Biochemist: The target is an HTH cro/C1-type domain-containing protein from Bacillaceae, and the binder is an antibody Fv. How does the starting design sit?

Target: MVDNKLKELRLRRGISISELARRSGLNRVTISNIENKRVIPTLESAFAISRELETQIEVIFFEIGVNHDLLNGKVVTNQ

Starting design: VH: EVQLQQSGTVLARPGASVKMSCEASGYTFTNHTIHWVKQRPGQGLEWIGAIYPGYGYISYIQKFKGKAKLTAVTSTTSVYMELSSLTNEDSAVYYCTLRVGPLYLAYWGQGTLVTVSA VL: EIVLTQSPVTLSVTPGDSVSLSCRASRDVLQYLHWFQQTSHESPRLLIKYASKLMSGIPSRFSGSGSGTDFTLSINSVETEDFGMYFCQQSFFTHNTFGGGTKLEIK

A model of the two together, with the target as the first chain:
């Protein structure tokens, strides 16, 4: 499940939904739906948002409940 | 076991190009980004850019756009960095490093020393 | 543009001393700050991720704290293998940035 901090990070930058839409090339409805978690963004949309917020994509968009230390299907102990 | 094996020392002339390699093993090559870091002798670490082999995504810091070129070959699980128009400023150790999890660089290659001299 | 400023530049200590190394970010990076150790002629080694989470296999004498713009790496009772360079690195902004480093050396 992919979740996001888009609303929080956008507001931290002082950027309106309309402004982010203009900068990213996305429409306002798309940004609103993404930040309200109604849709999962396409990869292209996620990269566009990441670039305009100057924030790494994994800070903005992330998977809940996934162990990020798994490599090759094995649990990597990283306590 | 994750390993990043880098190619050997390069001696080059000013104006030439060099292409170095980073062969990855022990993980699913297309699922993670490989990052490149420069370190001049006695100096700190400087991030160059990253490549995501699974999507072909490539990013560079502005300073290295046009200087560095990243490519990946999935069949050999290898990433390459080519440096062009070499100058003395390019003399450094270059590391490849693997991002594990969303935001940290956990595994590092042994480094490739590039020396540019007339 | 984000700058990470590490202080002190050099820290001279005797084994057994406890020390703190500072990293200050010019912009808020939340908890997305990591610490690396680099001993002579080796690749950097990740010690701490996300400001305070100790990597597996790193001795518990290392700890990290801070968030936002002010971060600290602490070493309780320095051991001889701890001497070398320490770098902080931020991963909040799109381009990763390293600090200039702190050299931990034997007095």
């Amino acid at each position: 499940m992919v979740d996001n901090k888009l609303k929080e990070l956008r507001l931290r930058r002082g950027i309106s939904i309309s402004e982010l839409a203009r900068r990213s090339g996305l429409n306002r409805v798309t940004i609103s739906n993404i930040e309200n978690k109604r849709v999962i963004p396409t990869l292209e949309s996620a990269f566009a948002i990441s670039r305009e917020l100057e924030t790494q994509i994994e800070v903005i968009f992330f998977e809940i409940g996934v162990n990020h230390d798994l490599l090759n299907g094995k649990v990597v102990t990283n306590q | 076991e994750v390993q990043l094996q880098q190619s050997g020392t390069v001696l080059a002339r000013p104006g030439a190009s060099v292409k170095m390699s980073c062969e990855a093993s022990g993980y699913t090559f297309t699922n993670h980004t490989i990052h490149w870091v420069k370190q001049r002798p006695g100096q700190g670490l400087e991030w160059i850019g990253a490549i995501y082999p699974g999507y072909g995504y490539i990013s560079y810091i502005q300073k290295f756009k046009g200087k560095a070129k990243l490519t990946a070959v999935t069949s050999t699980t290898s990433v390459y960095m080519e440096l062009s128009s070499l100058t003395n400023e390019d003399s450094a150790v270059y590391y490849c490093t693997l991002r594990v999890g969303p935001l940290y660089l956990a595994y590092w290659g042994q480094g490739t020393l590039v020396t540019v001299s007339a | 543009e984000i700058v990470l400023t590490q202080s002190p530049v050099t820290l001279s200590v005797t084994p057994g001393d406890s020390v703190s190394l500072s990293c200050r970010a010019s912009r808020d990076v939340l908890q997305y700050l990591h610490w690396f150790q680099q001993t002579s002629h080796e690749s950097p080694r990740l010690l701490i991720k996300y400001a305070s989470k100790l990597m597996s296999g790193i001795p518990s004498r290392f700890s990290g704290s801070g968030s936002g713009t002010d971060f600290t790496l602490s070493i309780n009772s320095v051991e001889t293998e701890d001497f070398g360079m320490y770098f902080c690195q931020q991963s909040f902004f799109t381009h990763n940035t390293f600090g200039g480093g702190t050299k931990l050396e034997i007095k």

Structural biologist: Numbering each chain sequentially, heavy CDR-H3 and light CDR-L3 meet over the target's Glu54 to Val59, while heavy CDR-H2 covers its Leu43 and Phe47. Salt bridges reach target Arg12, Glu54, Glu58 and Asp69. Every structure and outcome here is a computer prediction, with nothing measured.

Biochemist: The first trial combines light F92L and T94S. What happens?

Structural biologist: The pair is predicted to impair binding, so it is dropped. In CDR-L3, Phe92 lies against target Leu9, Thr55 and Val59; leucine keeps only Val59 and the backbone hydrogen bond to Gln56. Ser94 trades packing against target Glu54 for extra hydrogen bonding. Lost nonpolar coverage may be the cost, but either mutation could be responsible.

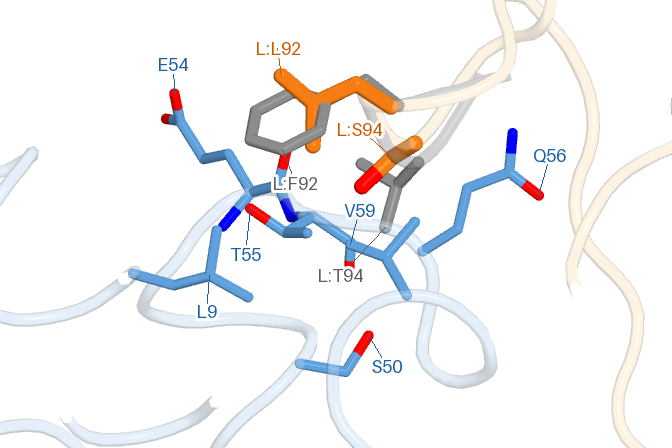
Light F92L and T94S near target Leu9, Glu54, Thr55 and Val59, with old side chains gray, new ones orange and target residues blue. Only one of the repeated predictions is pictured each time, with dashes for its possible hydrogen bonds; a bond that most other predictions lack is treated as absent in the text.

Biochemist: What about heavy Y52F, in CDR-H2?

Structural biologist: Predicted binding is about the same, and the start remains the running best. Tyr52 has no stable contact and phenylalanine only grazes target Phe47, so the hydroxyl seems dispensable.

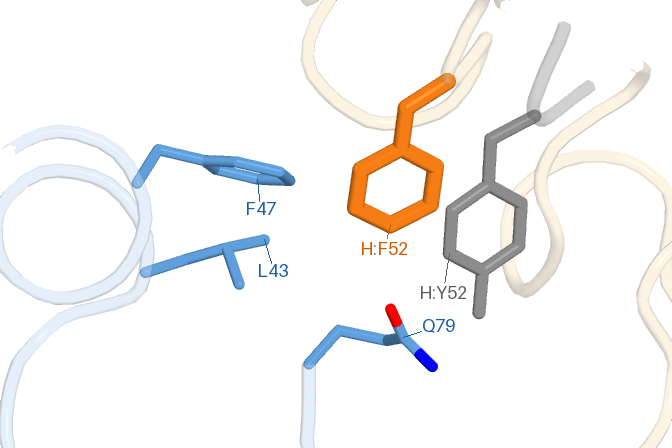
Heavy Y52F with target Leu43 and Phe47.

Biochemist: And light R27H, in CDR-L1?

Structural biologist: It is expected neither to help nor to hurt, and is not kept. Histidine gives up the arginine's salt bridge to target Glu54, which suggests that this charge pair contributes little.

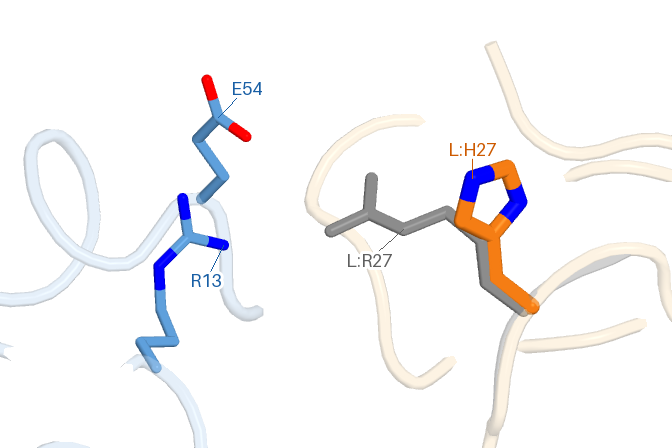
Light R27H with target Arg13 and Glu54.

Biochemist: How does heavy Y107L fare, at the end of CDR-H3?

Structural biologist: It is predicted to improve binding and becomes the running best. The tyrosine has no lasting contact, whereas leucine meets Val76 in the target's tail. The binder shifts, bringing heavy Val2 and Val100 against target Leu71, though heavy Arg99 loses its hydrogen bond to Gln56. The gain plausibly comes from burying these nonpolar tail residues.

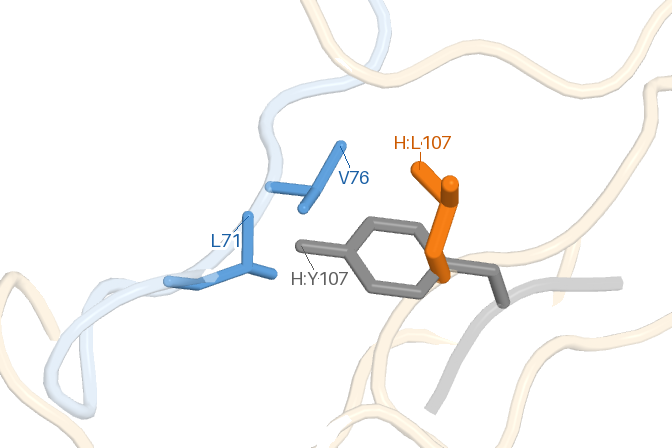
Heavy Y107L with target Leu71 and Val76.

Biochemist: On that background, what do light K49P and F92I do?

Structural biologist: Together they are expected to hurt, and neither is kept. Proline removes the framework lysine's salt bridge to target Asp69, and Ile92, like leucine earlier, misses target Leu9 and Thr55. As the pose moves, heavy Tyr104 also loses Asp69 and heavy Leu107 leaves Val76. The blame cannot be divided between them.

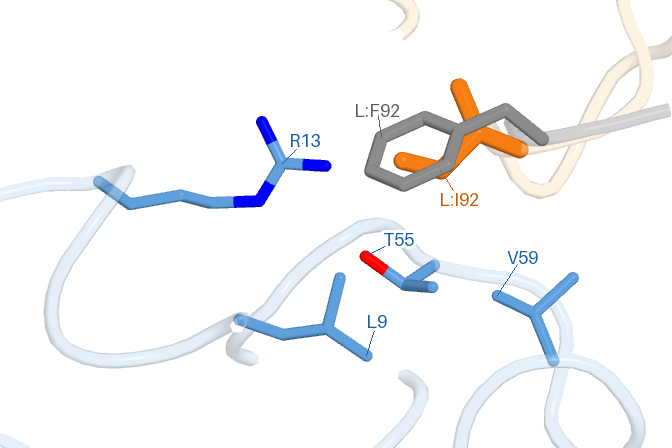
Light F92I with target Leu9, Thr55 and Val59.

Biochemist: Next is heavy R99Q, in CDR-H3.

Structural biologist: This design is more likely to bind, by the model, and is the new running best. A hydrogen bond to target Glu58 replaces the arginine's salt bridge. Heavy Pro102 settles against Glu58 too, and the backbone of heavy Trp108 bonds to target Asn78. Perhaps the shorter, neutral side chain lets the loop seat better while still satisfying the carboxylate.

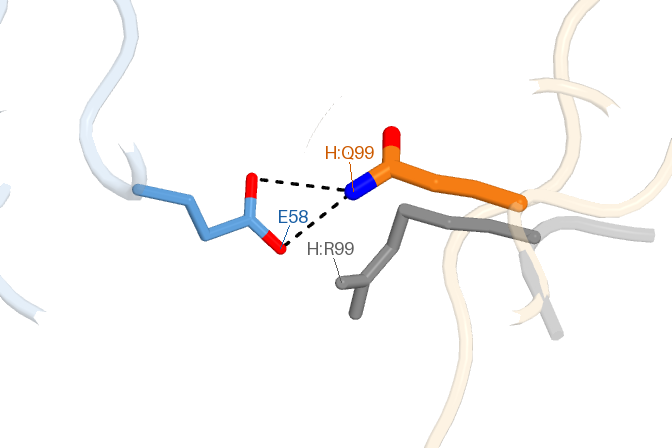
Heavy R99Q with target Glu58.

Biochemist: What about heavy Y52W with heavy L98V?

Structural biologist: The model sees little difference, so the running best stands. Tyr52 by now rests against target Phe47, and tryptophan adds Leu43. In CDR-H3, position 98 exchanges a glancing touch on target Leu71 for packing against Leu70. But the pose shifts, and heavy Gly26, Tyr55 and Val100 lose target Asn72, Phe47 and Val76, respectively. Gains and losses may cancel.

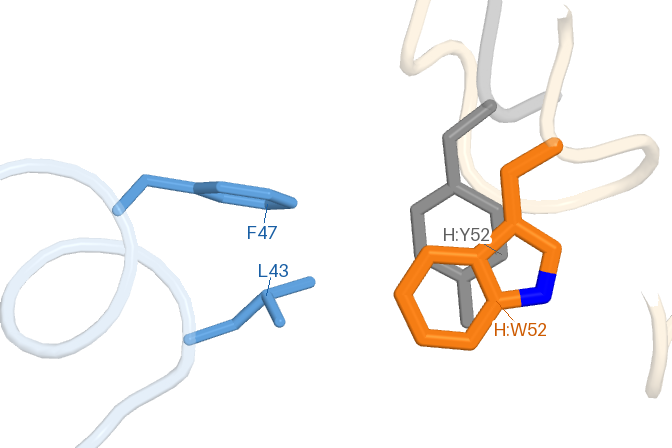
Heavy Y52W with target Leu43 and Phe47.

Biochemist: And heavy T33H together with heavy P102L?

Structural biologist: They are expected to help, and both join the running best. In CDR-H1, Thr33 makes no consistent contact, while histidine lies against target Phe47 and hydrogen-bonds to Glu58, a natural double role for a polar ring. In CDR-H3, Leu102 keeps the proline's contacts with target Glu58 and His68 and reaches Phe62. Heavy Gln99 also gains a bond to Gln56, though some hydrogen bonds elsewhere go. Either mutation, or both, could supply the benefit.

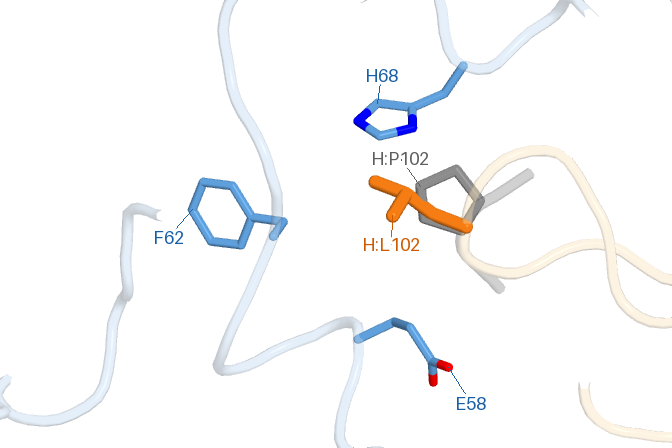
Heavy P102L with target Glu58, Phe62 and His68.

Biochemist: Does heavy L107I change anything?

Structural biologist: Predicted binding is essentially unchanged, so leucine stays. It now only brushes target Leu71, Thr77 and Gln79, and isoleucine brushes the last two. Such loose contact probably leaves room for either shape.

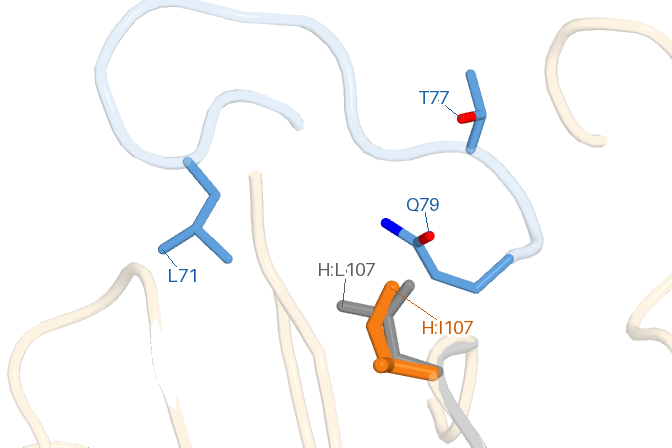
Heavy L107I with target Leu71, Thr77 and Gln79.

Biochemist: What follows from heavy G101H with light F93K?

Structural biologist: Binding is predicted to be greatly impaired, and both are discarded. Lys93 gains a salt bridge to target Glu54, which the phenylalanine only skims. In CDR-H3, Gly101 lightly touches target His68, whereas histidine grazes Val66 and Asn67. The binder moves, and heavy Val100 and Tyr104 both lose Val76. The loop may need glycine's small size, though this pair cannot establish that.

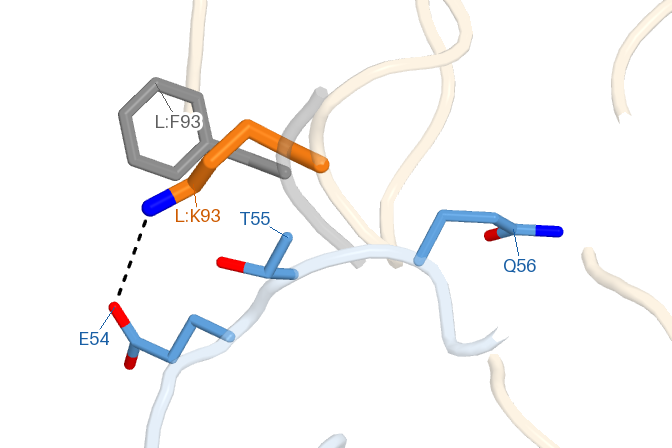
Light F93K with target Glu54, Thr55 and Gln56.

Biochemist: How about heavy A106T and light T94H?

Structural biologist: That design is much less likely to bind, by the model, and is set aside. In CDR-H3, Thr106 turns a faint tail contact into a hydrogen bond with target Asn78. His94 leans against target Arg51 and Glu54 but drops the threonine's bond to the Thr55 backbone. Heavy Gln99 loses Gln56, and heavy Tyr104 and light Met55 lose Val76. These losses may outweigh the new contacts, whichever mutation causes them.

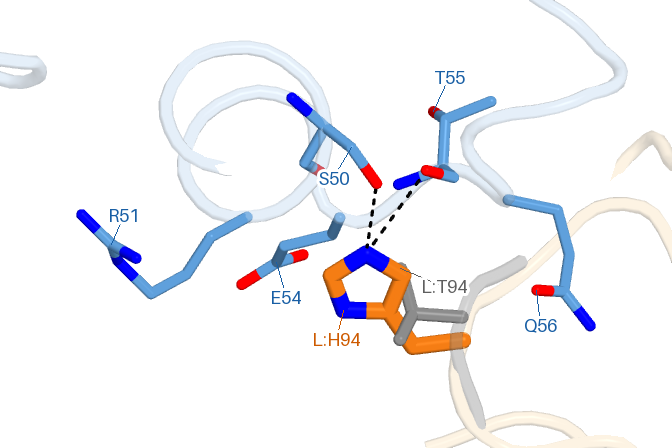
Light T94H with target Arg51, Glu54 and Thr55.

Biochemist: What does heavy V100S do, in CDR-H3?

Structural biologist: It is expected to hurt, so valine stays. Valine nestles against target Val76, while serine sits by Leu70 and Leu71. Neighboring contacts rearrange: heavy Leu107 picks up Val76, but heavy Gly26 loses Asn72 and heavy Leu102 loses Phe62. A small polar side chain is probably a poor partner for this greasy stretch.

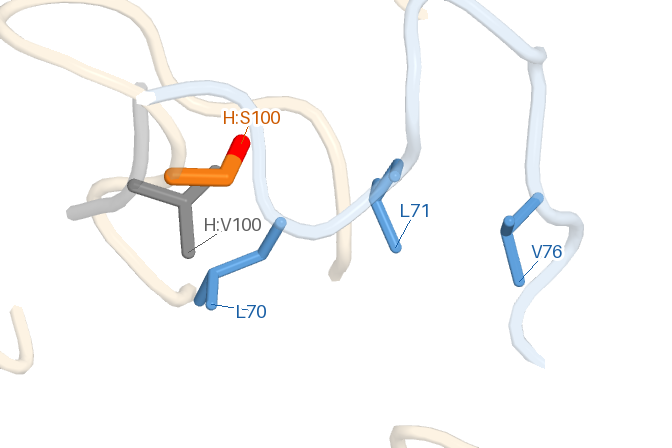
Heavy V100S with target Leu70, Leu71 and Val76.

Biochemist: And heavy H33L?

Structural biologist: The model predicts a large impairment, and histidine is retained. Leucine loses both the contact with target Phe47 and the hydrogen bond to Glu58, which it merely brushes. Heavy Gln99 also lets go of Gln56, and heavy Leu102 of Glu58. With only one mutation involved, this is good evidence that the site prefers the polar ring to an aliphatic side chain.

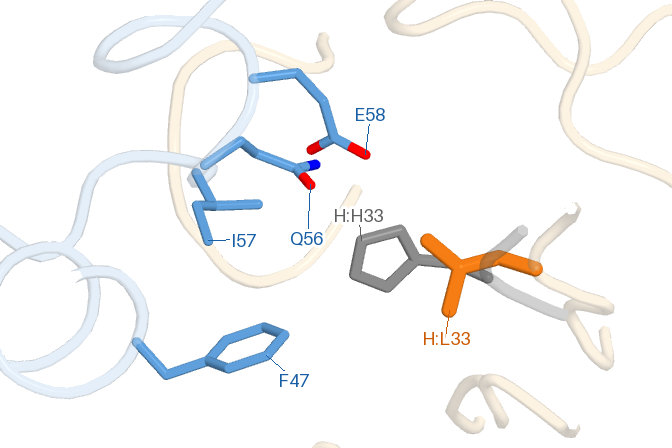
Heavy H33L with target Phe47, Gln56 and Glu58.

Biochemist: What about heavy Y57E with heavy L103F?

Structural biologist: They are expected to hurt badly, and the running best stands. In CDR-H2, Glu57 keeps the tyrosine's contact with target Phe47 and adds a salt bridge to Arg51. In CDR-H3, Phe103 holds target Glu58 and Val59 but loses the leucine's contact with Gln56. Heavy Tyr104 and light Met55 come away from Val76. Extra bulk at 103 or the missing ring at 57 could be responsible.

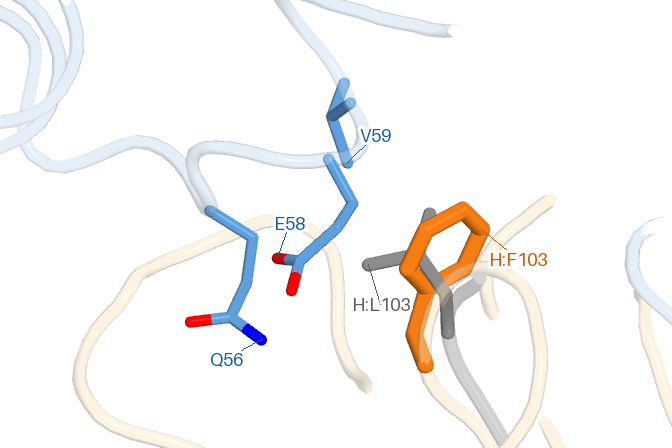
Heavy L103F with target Gln56, Glu58 and Val59.

Biochemist: And light S91E, in CDR-L3?

Structural biologist: It makes binding far less likely, by the model, and is not kept. Both side chains make only slight contact with target Gln56 and Val59, so direct contacts explain little. The pose shifts, separating heavy His33 from target Phe47 and heavy Tyr27 from Leu71. A longer, charged side chain may be hard to accommodate so near the center.

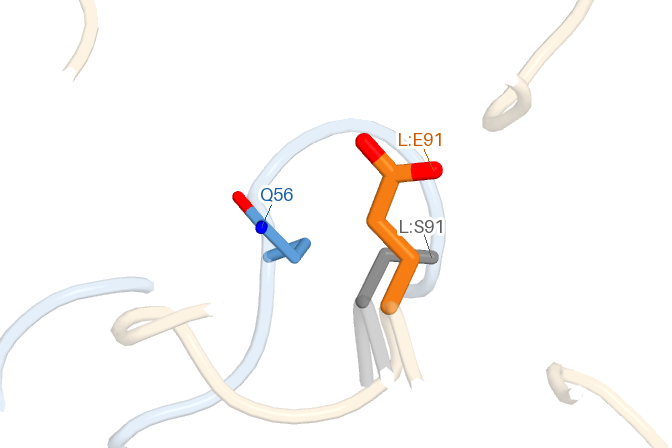
Light S91E with target Gln56.

Biochemist: Which design comes out best overall?

Structural biologist: The one carrying heavy T33H, R99Q, P102L and Y107L, with the light chain unchanged. It is predicted to bind far better than the start, and its modelled interface is confident.

Final design: VH: EVQLQQSGTVLARPGASVKMSCEASGYTFTNHHIHWVKQRPGQGLEWIGAIYPGYGYISYIQKFKGKAKLTAVTSTTSVYMELSSLTNEDSAVYYCTLQVGLLYLALWGQGTLVTVSA VL: EIVLTQSPVTLSVTPGDSVSLSCRASRDVLQYLHWFQQTSHESPRLLIKYASKLMSGIPSRFSGSGSGTDFTLSINSVETEDFGMYFCQQSFFTHNTFGGGTKLEIK

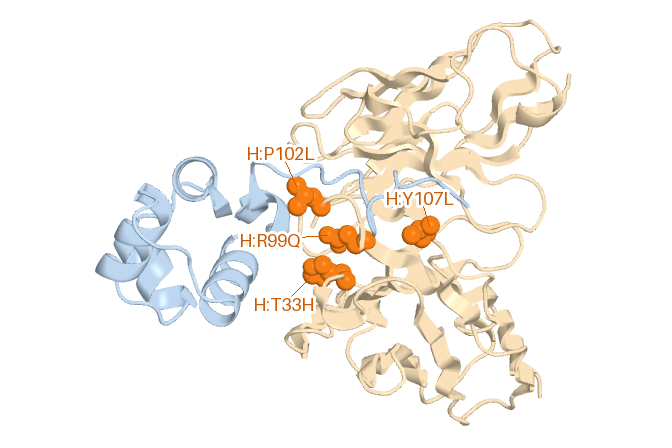
The final complex, with the target pale blue, the binder pale orange and side chains that differ from the start as orange spheres.

Biochemist: So what does this target want from a binder?

Structural biologist: The predictions favor neutral hydrogen-bonding side chains at target Gln56 and Glu58, supplied by heavy Gln99 and His33, with nonpolar packing around them. Heavy His33 and Tyr52, Tyr55 and Tyr57 cover target Phe47. Heavy Leu102 reaches Phe62, heavy Leu103 meets Val59, and light Phe92 spans Leu9, Thr55 and Val59, while light 92 and 94 pair with the target's backbone.

Along the tail, they favor hydrophobic partners: heavy Val2 and Tyr27 for target Leu71, and heavy Val100, Tyr104 and light Met55 for Val76, with leucine or isoleucine at heavy 107. Light Asp28 and Lys49 keep their salt bridges to target Arg12 and Asp69.

They argue against leucine at heavy 33, serine at heavy 100 and glutamate at light 91. More tentatively, since these changes come only in pairs, they disfavor shrinking light 92 or enlarging heavy 101 or 103. Nor is a new salt bridge enough: the designs that add one to target Glu54 or Arg51 also loosen their hold on Val76, and are predicted to bind much worse.